# Redesigning a nanobody against a Lactobacillus competence protein

The target, a competence protein from Lactobacillus: MRCLMCDSKFLPEMDFRKIFSLFNDLNQKLCHSCQGKFSYVVGGCSNCQSPRVENGLCRDCRAWQKAEKILLKNTAVCYYNQAFHDLSVAYKRYGDYQMKEVLKYLASPALKNFDADYYIPIPTTQSHIKKRGYDTISEVFDGLVPLSPFLSKVDGQKSQGEKNRQERLQTPQTFYIKTSATIKTGSKILLLDDIYTTGRTLYHARNAIFTAYPNVKIESFTISR

The starting nanobody, numbered sequentially along its chain: QVQLQESGGGLVQAGGSLRLSCAGSGRTSDILQIAWFRQAPGKEREFVSSIQLFAGNTVYRDSVKGRFTIARDNAANAVYLQMNSLKPEDTAVYYCAAVGPGLRLDYWGQGTQVTVSS

Backbone model:
């Protein structure tokens, strides 16, 4: 096999348990050296896994707890480091198809541990879709879980990647739920995004859903945080 | 399958030192990261330190920076946690854990008690 990141040849790991499994999710697409470039989540904030806290909730989650009745629990795969930055830029800025597959590879094992009724991707703006021809978040998660694209985003906002931490906390709500959306009372929802920073984007998306469907359970999943 | 076993715990006076070891058996070539956690009675399990086995990068909880050192012992196929200048607040059961092909902490040891007396 060839590594998706470095293009080196390698032999994937196999054992008898994986041979008896019909799960081809054990198809290793990165060599051990490239897998080792990511800093995998091993602790942090009890709600969002921020690495910047010793105990309990991080500063951002304490602020959210004060501002909101219910915290939004976020599960991440890895911390944002140089390797993840380069991956994200290659995919989001340059449209590199192989880098989309690396993002899928990172997300896939963790997503299999979720049993949500709806997997709702965080949308990009309509102007961004026209420019690129696709929604970057939906493309990463397509084929991993059944997507429910029930949210739309209002155009004209500065992107979250261009905002500093304080600007991210002050961004107005920009999401609305589509008229085509149908969500059953008592359903479990998993919001999907690539990067968790302050949580602002995900809390706005959750609140747009809660406005229309107050009797649901919502968590979020991101690849990085 | 990976099995992890901690060793090196015990009783020590404040200011003293201990070295914990996390030995792996089974398919240890699949391990990407090793982390140490601790849990004091009545408290939640908390992160202490981690090491990326291929990149060598280390991370420490702020309260242990400069006192604790995590490192790989290639000769023993193990990871150790050198704990210096121990404080009573460091008293806990210490666990090692590993990130494997699932890209999450799937493998945990049984724990070893560290007790720091004043």
């Amino acid at each position: 096999m060839r590594c998706l990141m470095c293009d080196s040849k390698f032999l994937p790991e196999m054992d008898f348990r994986k041979i008896f499994s019909l799960f081809n999710d054990l198809n290793q697409k990165l060599c051990h050296s490239c897998q080792g470039k990511f800093s995998y989540v091993v602790g942090g904030c009890s709600n969002c896994q921020s690495p910047r806290v010793e105990n309990g909730l991080c500063r951002d989650c304490r602020a959210w707890q004060k501002a909101e009745k219910i915290l939004l629990k976020n599960t991440a795969v890895c911390y944002y480091n140089q390797a993840f930055h380069d991956l994200s830029v290659a995919y989001k800025r340059y449209g590199d198809y192989q880098m989309k597959e690396v993002l899928k590879y990172l997300a896939s094992p963790a997503l299999k541990n979720f049993d949500a009724d709806y997997y709702i991707p965080i949308p990009t703006t309509q102007s961004h879709i026209k420019k690129r021809g696709y929604d970057t978040i939906s493309e990463v998660f397509d084929g991993l879980v059944p997507l429910s694209p029930f949210l739309s985003k209002v155009d004209g906002q500065k992107s979250q990647g261009e905002k500093n931490r304080q600007e991210r906390l002050q961004t107005p709500q920009t999401f609305y739920i589509k008229t085509s959306a149908t969500i059953k009372t008592g359903s479990k929802i998993l919001l999907l995004d690539d990067i968790y920073t302050t949580g602002r984007t995900l809390y706005h998306a959750r609140n747009a859903i809660f406005t229309a469907y107050p009797n649901v359970k919502i968590e979020s999943f991101t690849i990085s945080r | 399958q990976v099995q992890l076993q901690e060793s090196g715990g015990g009783l020590v006076q404040a200011g003293g030192s201990l070295r914990l070891s996390c030995a792996g058996s089974g398919r240890t070539s699949d391990i990407l990261q090793i982390a140490w956690f601790r849990q004091a009675p009545g408290k939640e399990r908390e992160f202490v330190s981690s090491i990326q086995l291929f990149a060598g990068n280390t991370v420490y909880r702020d309260s242990v920076k400069g006192r604790f050192t995590i490192a790989r012992d290639n000769a023993a196929n193990a990871v150790y946690l050198q704990m210096n200048s121990l404080k009573p607040e460091d008293t806990a059961v210490y666990y090692c854990a590993a990130v494997g092909p699932g890209l999450r902490l799937d493998y945990w040891g049984q724990g070893t008690q560290v007790t720091v007396s004043s």

All structures and outcomes below are model predictions, and none has been checked by experiment.

## Round 1: A35M and G102W

The binder's Ala35, in CDR1, packs against target Val42, while Gly102, in CDR3, just grazes target Pro109. How would A35M with G102W change the interaction with the target?

The pair is predicted to weaken it greatly, so the starting design remains the parent. The variant cannot be placed reliably on the target. Either larger side chain might crowd the interface, but their effects cannot be separated.

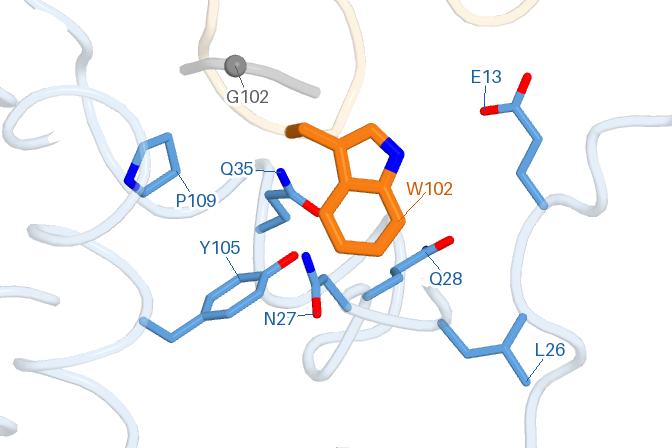
G102W with target residues including Gln28, Tyr105 and Pro109, showing the old side chain in gray, the new in orange and the target's residues in blue. These views use one predicted model apiece and draw its polar contacts as dashes; some don't hold up in repeat predictions, and the text doesn't count them.

## Round 2: D30T and P101L

Asp30 in CDR1 holds its negative charge near that of target Glu13, and Pro101 in CDR3 only brushes target Pro109. If the binder carried D30T and P101L, would its binding get stronger?

Yes, predicted binding gets stronger, and this variant becomes the parent. Thr30 packs against target Glu13, and Leu101 reaches target Glu13 and Gln28. Relief of charge repulsion, added packing or both could account for the gain.

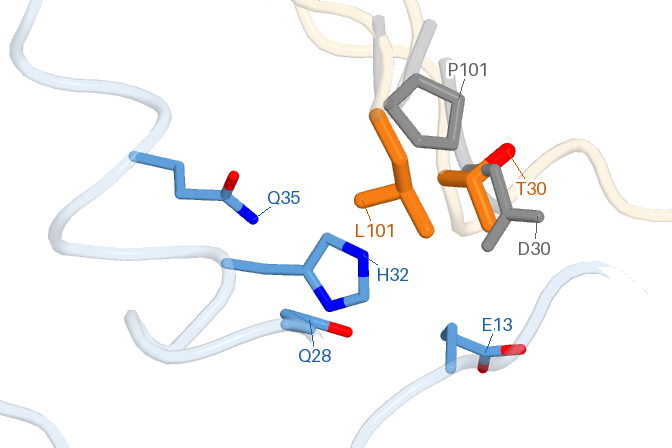
D30T and P101L with target Glu13, Gln28, His32 and Gln35.

## Round 3: L101A and R104F

In CDR3, Leu101 rests against target Glu13 and Gln28, while Arg104 scarcely reaches target Asn113. Are L101A and R104F likely to strengthen binding?

No, they are predicted to weaken it, and the parent stays. Ala101 only skims target Gln35 and Tyr105, while Phe104 meets target Pro109. Binder Ile31 and Leu32 gain contacts with target His32, but binder Phe54 leaves target Ser33. Losing the leucine's packing is a plausible cause, though R104F may contribute.

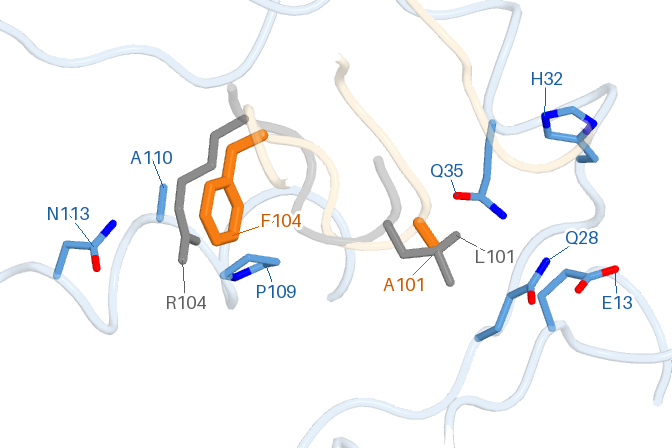
L101A and R104F with target residues including Glu13, Gln28, Pro109 and Asn113.

## Round 4: T30S and L105F

Thr30 in CDR1 lies against target Glu13, and Leu105 in CDR3 against target Val42. In your view, do T30S and L105F make the binder stick better?

No, they make predicted binding much worse, and both are dropped. Ser30, lacking threonine's methyl group, makes only faint contact with target Glu13 and His32. Phe105 still meets Val42. Lost packing at binder position 30 or an awkward fit for the ring may matter, but the contacts do not fully explain so large a fall.

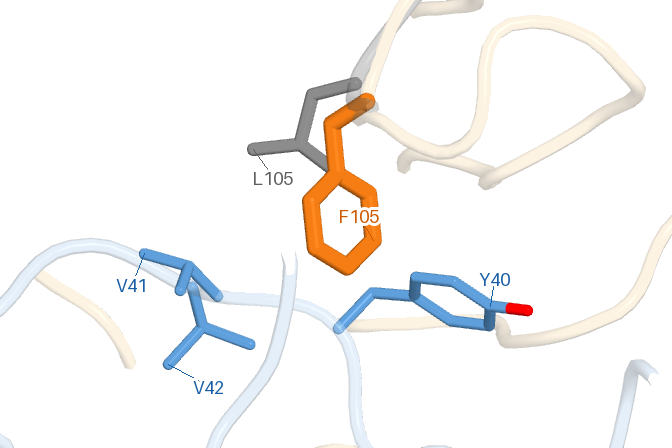
L105F with target Tyr40, Val41 and Val42.

## Round 5: R27W and R104S

Arg27 in CDR1 forms a salt bridge with target Glu13 and a hydrogen bond to the backbone of target Met14. Arg104 in CDR3 grazes target Asn113. Is R27W with R104S favourable or unfavourable for binding?

Neither; it looks neutral in the prediction, and the parent is kept. Neither new residue holds a steady target contact. Elsewhere, binder Ile31 and Leu32 pick up target His32, and framework Phe37 meets target Val42. These gains may offset the lost salt bridge, or that bridge may be worth little.

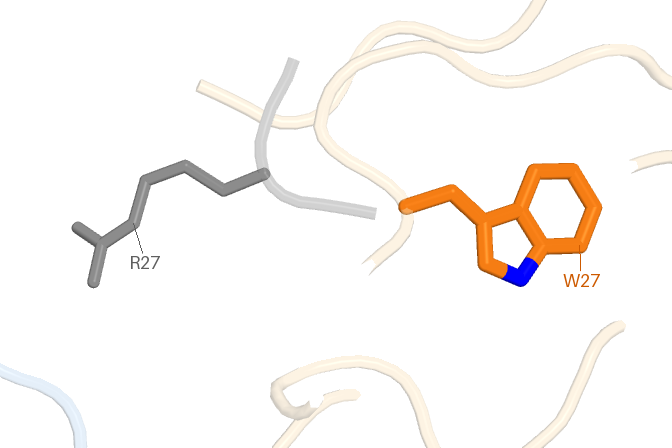
R27W with the parent laid onto the variant's pose and no target residue near enough to draw.

## Round 6: N57E

Asn57 in CDR2 has no lasting contact with the target. How would N57E change the binder's engagement?

It strengthens predicted engagement greatly and is carried forward. Glu57 hydrogen-bonds to target Asn81 and packs against it. Framework Phe37 and Phe47 gain packing with target Val42 and Gly43, respectively. Binder Gln52 settles against target Gly36, giving up contacts with target Phe38 and Ser39. Glutamate is one carbon longer than asparagine and a strong hydrogen-bond acceptor, which probably suits it to reaching the Asn81 amide.

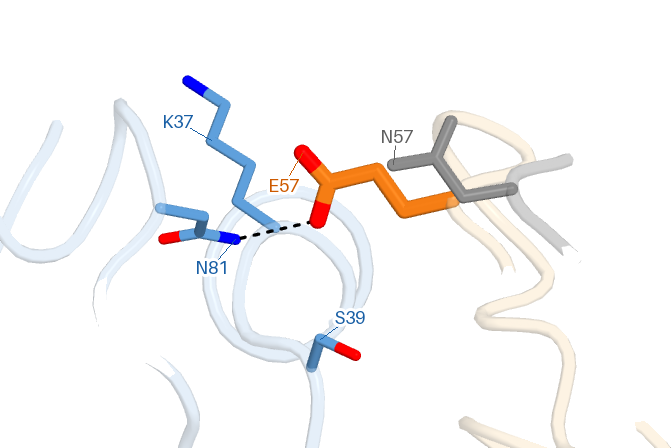
N57E with target Lys37, Ser39 and Asn81.

## Round 7: Q52E

Gln52 in CDR2 hydrogen-bonds to the backbone of target Gly36 and packs against that residue and Lys37 beside it. How would Q52E change the interaction?

It is predicted to weaken it sharply, so the parent stands. No dependable bound arrangement emerges. Glutamate has nearly glutamine's shape, but its charged side chain cannot donate a hydrogen bond. It probably leaves a negative charge facing a target backbone oxygen, a cost the nearby lysine apparently cannot repay.

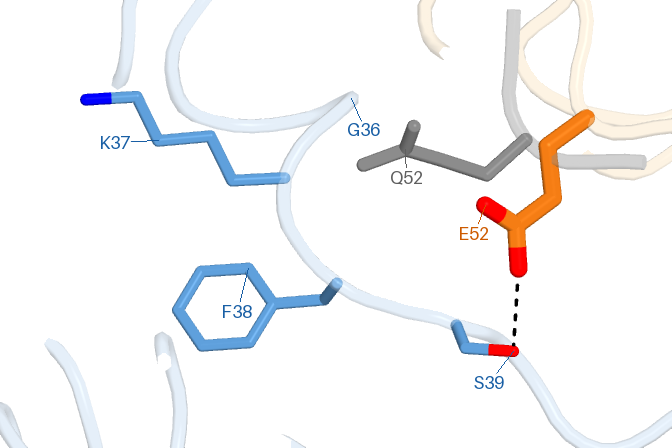
Q52E with target Gly36, Lys37, Phe38 and Ser39.

## Round 8: I31V

Ile31 in CDR1 uses its backbone to hydrogen-bond with target His32. If the binder carried I31V, would its binding get stronger?

No, modelled binding stays about the same, and the parent keeps isoleucine. Val31 only brushes His32. The backbone bond comes and goes between designs, which suggests that neither it nor isoleucine's extra carbon contributes much.

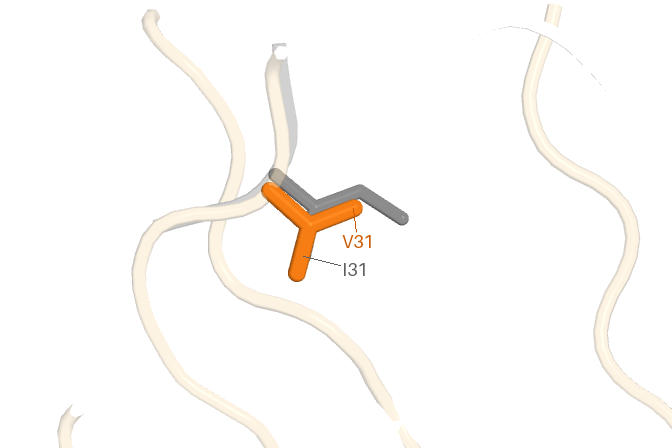
I31V, with no target residue close enough to be shown.

## Round 9: A55L and G102T

Ala55 in CDR2 makes only glancing contact with target Gly36, as does Gly102 in CDR3 with target Pro109. Are A55L and G102T likely to strengthen binding?

Yes, stronger binding is predicted, and both changes join the parent. Leu55 packs against target Lys37, Thr102 still only grazes Pro109, and binder Glu57 adds a hydrogen bond to target Ser39. Leucine may benefit from lying along the lysine's hydrocarbon stem, although neither change is tested alone.

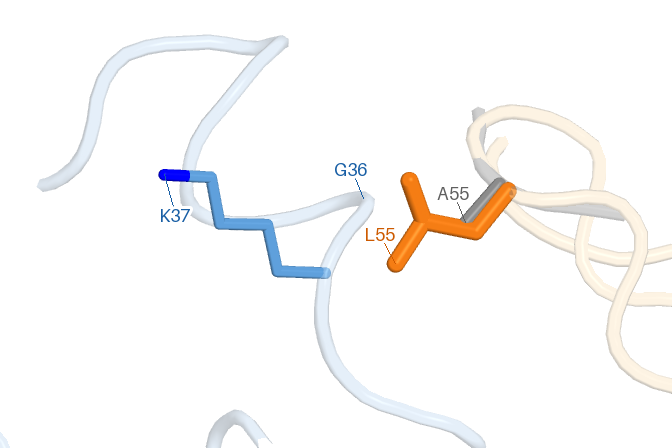
A55L with target Gly36 and Lys37.

## Round 10: L32F and E57M

Leu32 in CDR1 sits among target His32, Gln35 and Tyr40. Glu57 in CDR2 hydrogen-bonds to target Ser39 and Asn81. Would you say L32F and E57M make the binder stick better?

No, computed binding is far worse, and the parent is unchanged. Phe32 keeps His32 and Gln35 but loses Tyr40, while Met57 touches Asn81 without either hydrogen bond. Both losses probably hurt. New hydrogen bonds from binder Ser29 to target Glu13, and from binder Gln52 to the target's Phe38 backbone, do not make up the difference.

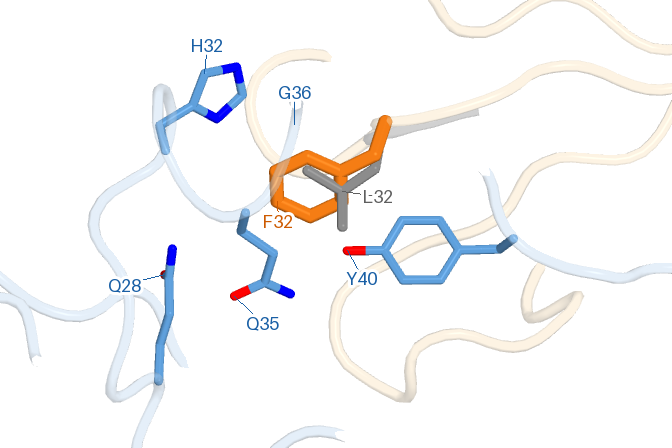
L32F with target Gln28, His32, Gln35, Gly36 and Tyr40.

## Round 11: V99Y and T102E

In CDR3, Val99 packs against target Tyr40, and Thr102 skims target Pro109. Is V99Y with T102E favourable or unfavourable for binding?

Neither; the predicted effect is about neutral, and the pair is not kept. Tyr99 contacts target Tyr40 and Val42, and binder Leu101 gains target His32. Glu102 forms a salt bridge with target Lys18 but also approaches the negatively charged target Asp15. Attraction and repulsion may cancel, and the added packing brings no evident net gain.

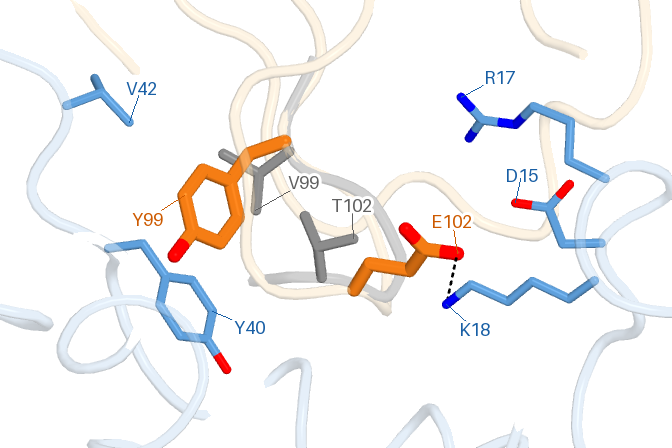
V99Y and T102E with target Asp15, Arg17, Lys18, Tyr40 and Val42.

## Round 12: Q33F

Gln33 in CDR1 packs against target Tyr40 and hydrogen-bonds to its backbone. How would Q33F change the binder's engagement with the target?

It weakens predicted engagement severely, so glutamine stays. The variant has no trustworthy position on the target from which to read contacts. A phenyl ring cannot replace the hydrogen bond, and it probably also crowds a spot that fits a slender, flexible amide.

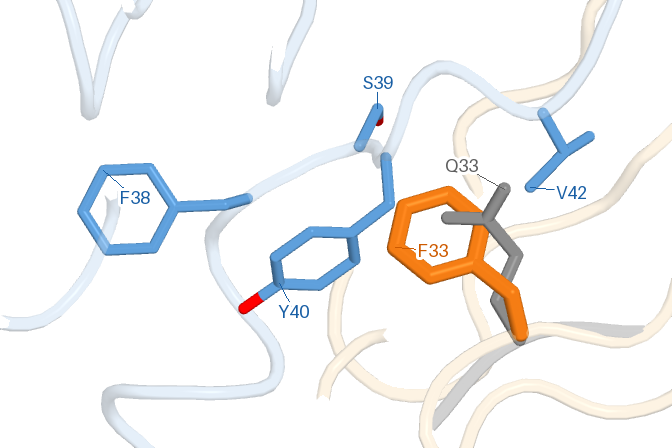
Q33F laid onto the parent's pose, with target Phe38, Ser39, Tyr40 and Val42.

## Round 13: L101P and L103Y

In CDR3, Leu101 contacts target Glu13, and Leu103 nestles among target Tyr40, Tyr105, Leu106 and Pro109. How would L101P with L103Y change the interaction?

They are expected to weaken it, and the parent keeps both leucines. Pro101 has no stable target contact. Tyr103 retains the leucine's partners and adds target Gln35. Binder Arg104 gains a hydrogen bond to target Asn113, while binder Lys65 nears the similarly charged target Arg52. As in round 3, losing Leu101 is a likely cause, though tyrosine's bulk or the new repulsion could share the blame.

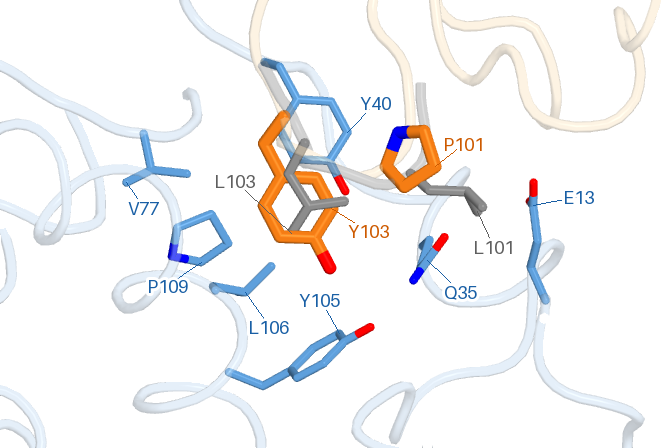
L101P and L103Y with target residues including Glu13, Gln35, Tyr40, Tyr105, Leu106 and Pro109.

## Round 14: E57A

Glu57 in CDR2 hydrogen-bonds to target Ser39 and Asn81 and packs against the latter. If the binder carried E57A, would its binding get stronger?

No, it is predicted to weaken greatly instead, and the change is discarded. Ala57 hardly reaches Ser39. Contacts also shift around binder Gln52, Arg61 and Asp62, the last losing a backbone hydrogen bond with target Pro51. This single change isolates the glutamate's importance. Its hydrogen bonds are the likely reason, since asparagine, methionine and alanine all fail to make them.

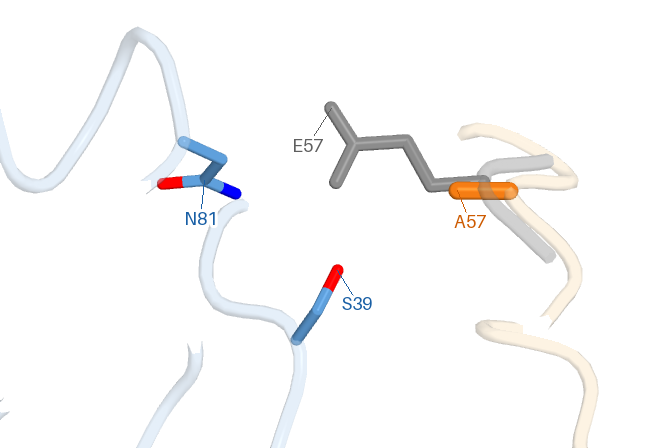
E57A with target Ser39 and Asn81.

## Round 15: L32E

Leu32 in CDR1 packs against target His32, Gln35 and Tyr40. Do you think L32E makes the binder stick better?

No, it makes predicted binding worse, and the parent is retained. Glu32 packs against Gln35 and hydrogen-bonds to it, but loses His32 and Tyr40. The new bond probably cannot repay the lost packing and the cost of drawing a charge out of water.

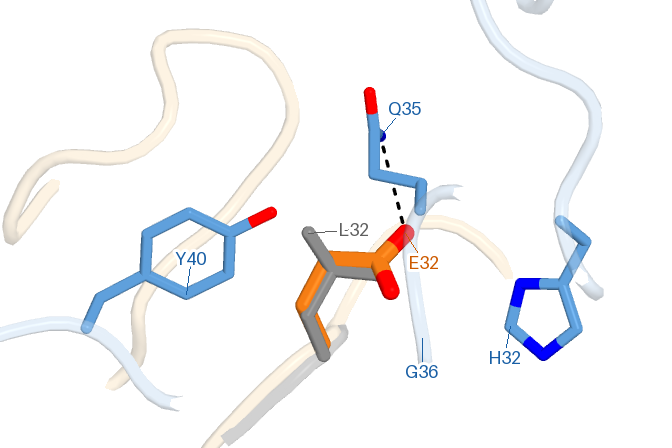
L32E with target His32, Gln35, Gly36 and Tyr40.

## What this target wants from a binder

The best design comes from round 9 and carries D30T, A55L, N57E, P101L and G102T. It is predicted to bind far better than the start, with a confidently modelled interface.

Its sequence: QVQLQESGGGLVQAGGSLRLSCAGSGRTSTILQIAWFRQAPGKEREFVSSIQLFLGETVYRDSVKGRFTIARDNAANAVYLQMNSLKPEDTAVYYCAAVGLTLRLDYWGQGTQVTVSS

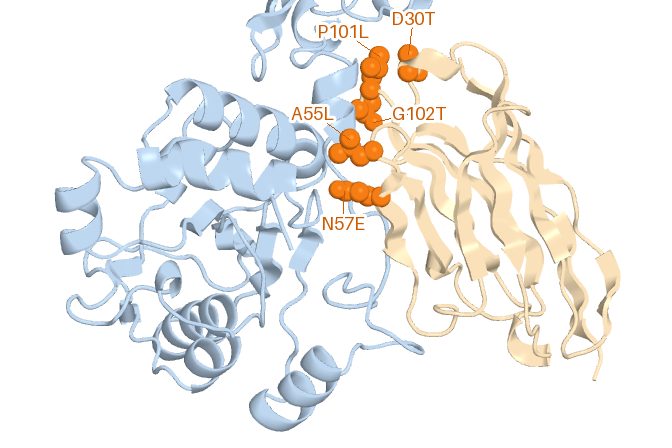
The final complex, with the target pale blue, the binder pale orange and side chains that differ from the start as orange spheres.

The predictions most clearly favour three polar binder residues: Gln33 and Gln52, which hydrogen-bond to the target backbone at Tyr40 and Gly36, and Glu57, which reaches target Ser39 and Asn81. Single changes at each are very costly. A single change also supports hydrophobic Leu32 against target His32 and Tyr40.

On the weaker evidence of paired changes, the predictions favour binder Thr30 and Leu101 against target Glu13, Leu55 against target Lys37, and keeping Leu103 and Leu105 on the hydrophobic surface around target Tyr40 and Val42. Framework Phe37 and Phe47 also cover Val42 but are never varied. Binder positions 27, 31, 99, 102 and 104 appear to tolerate some substitutions.

The predictions argue against acids at binder positions 32 and 52, and perhaps 30, against a ring at 33, and against giving up the hydrogen bonds at 57 or enlarging 35 and 102 together. They favour added packing around the edges when the central hydrogen bonds stay intact.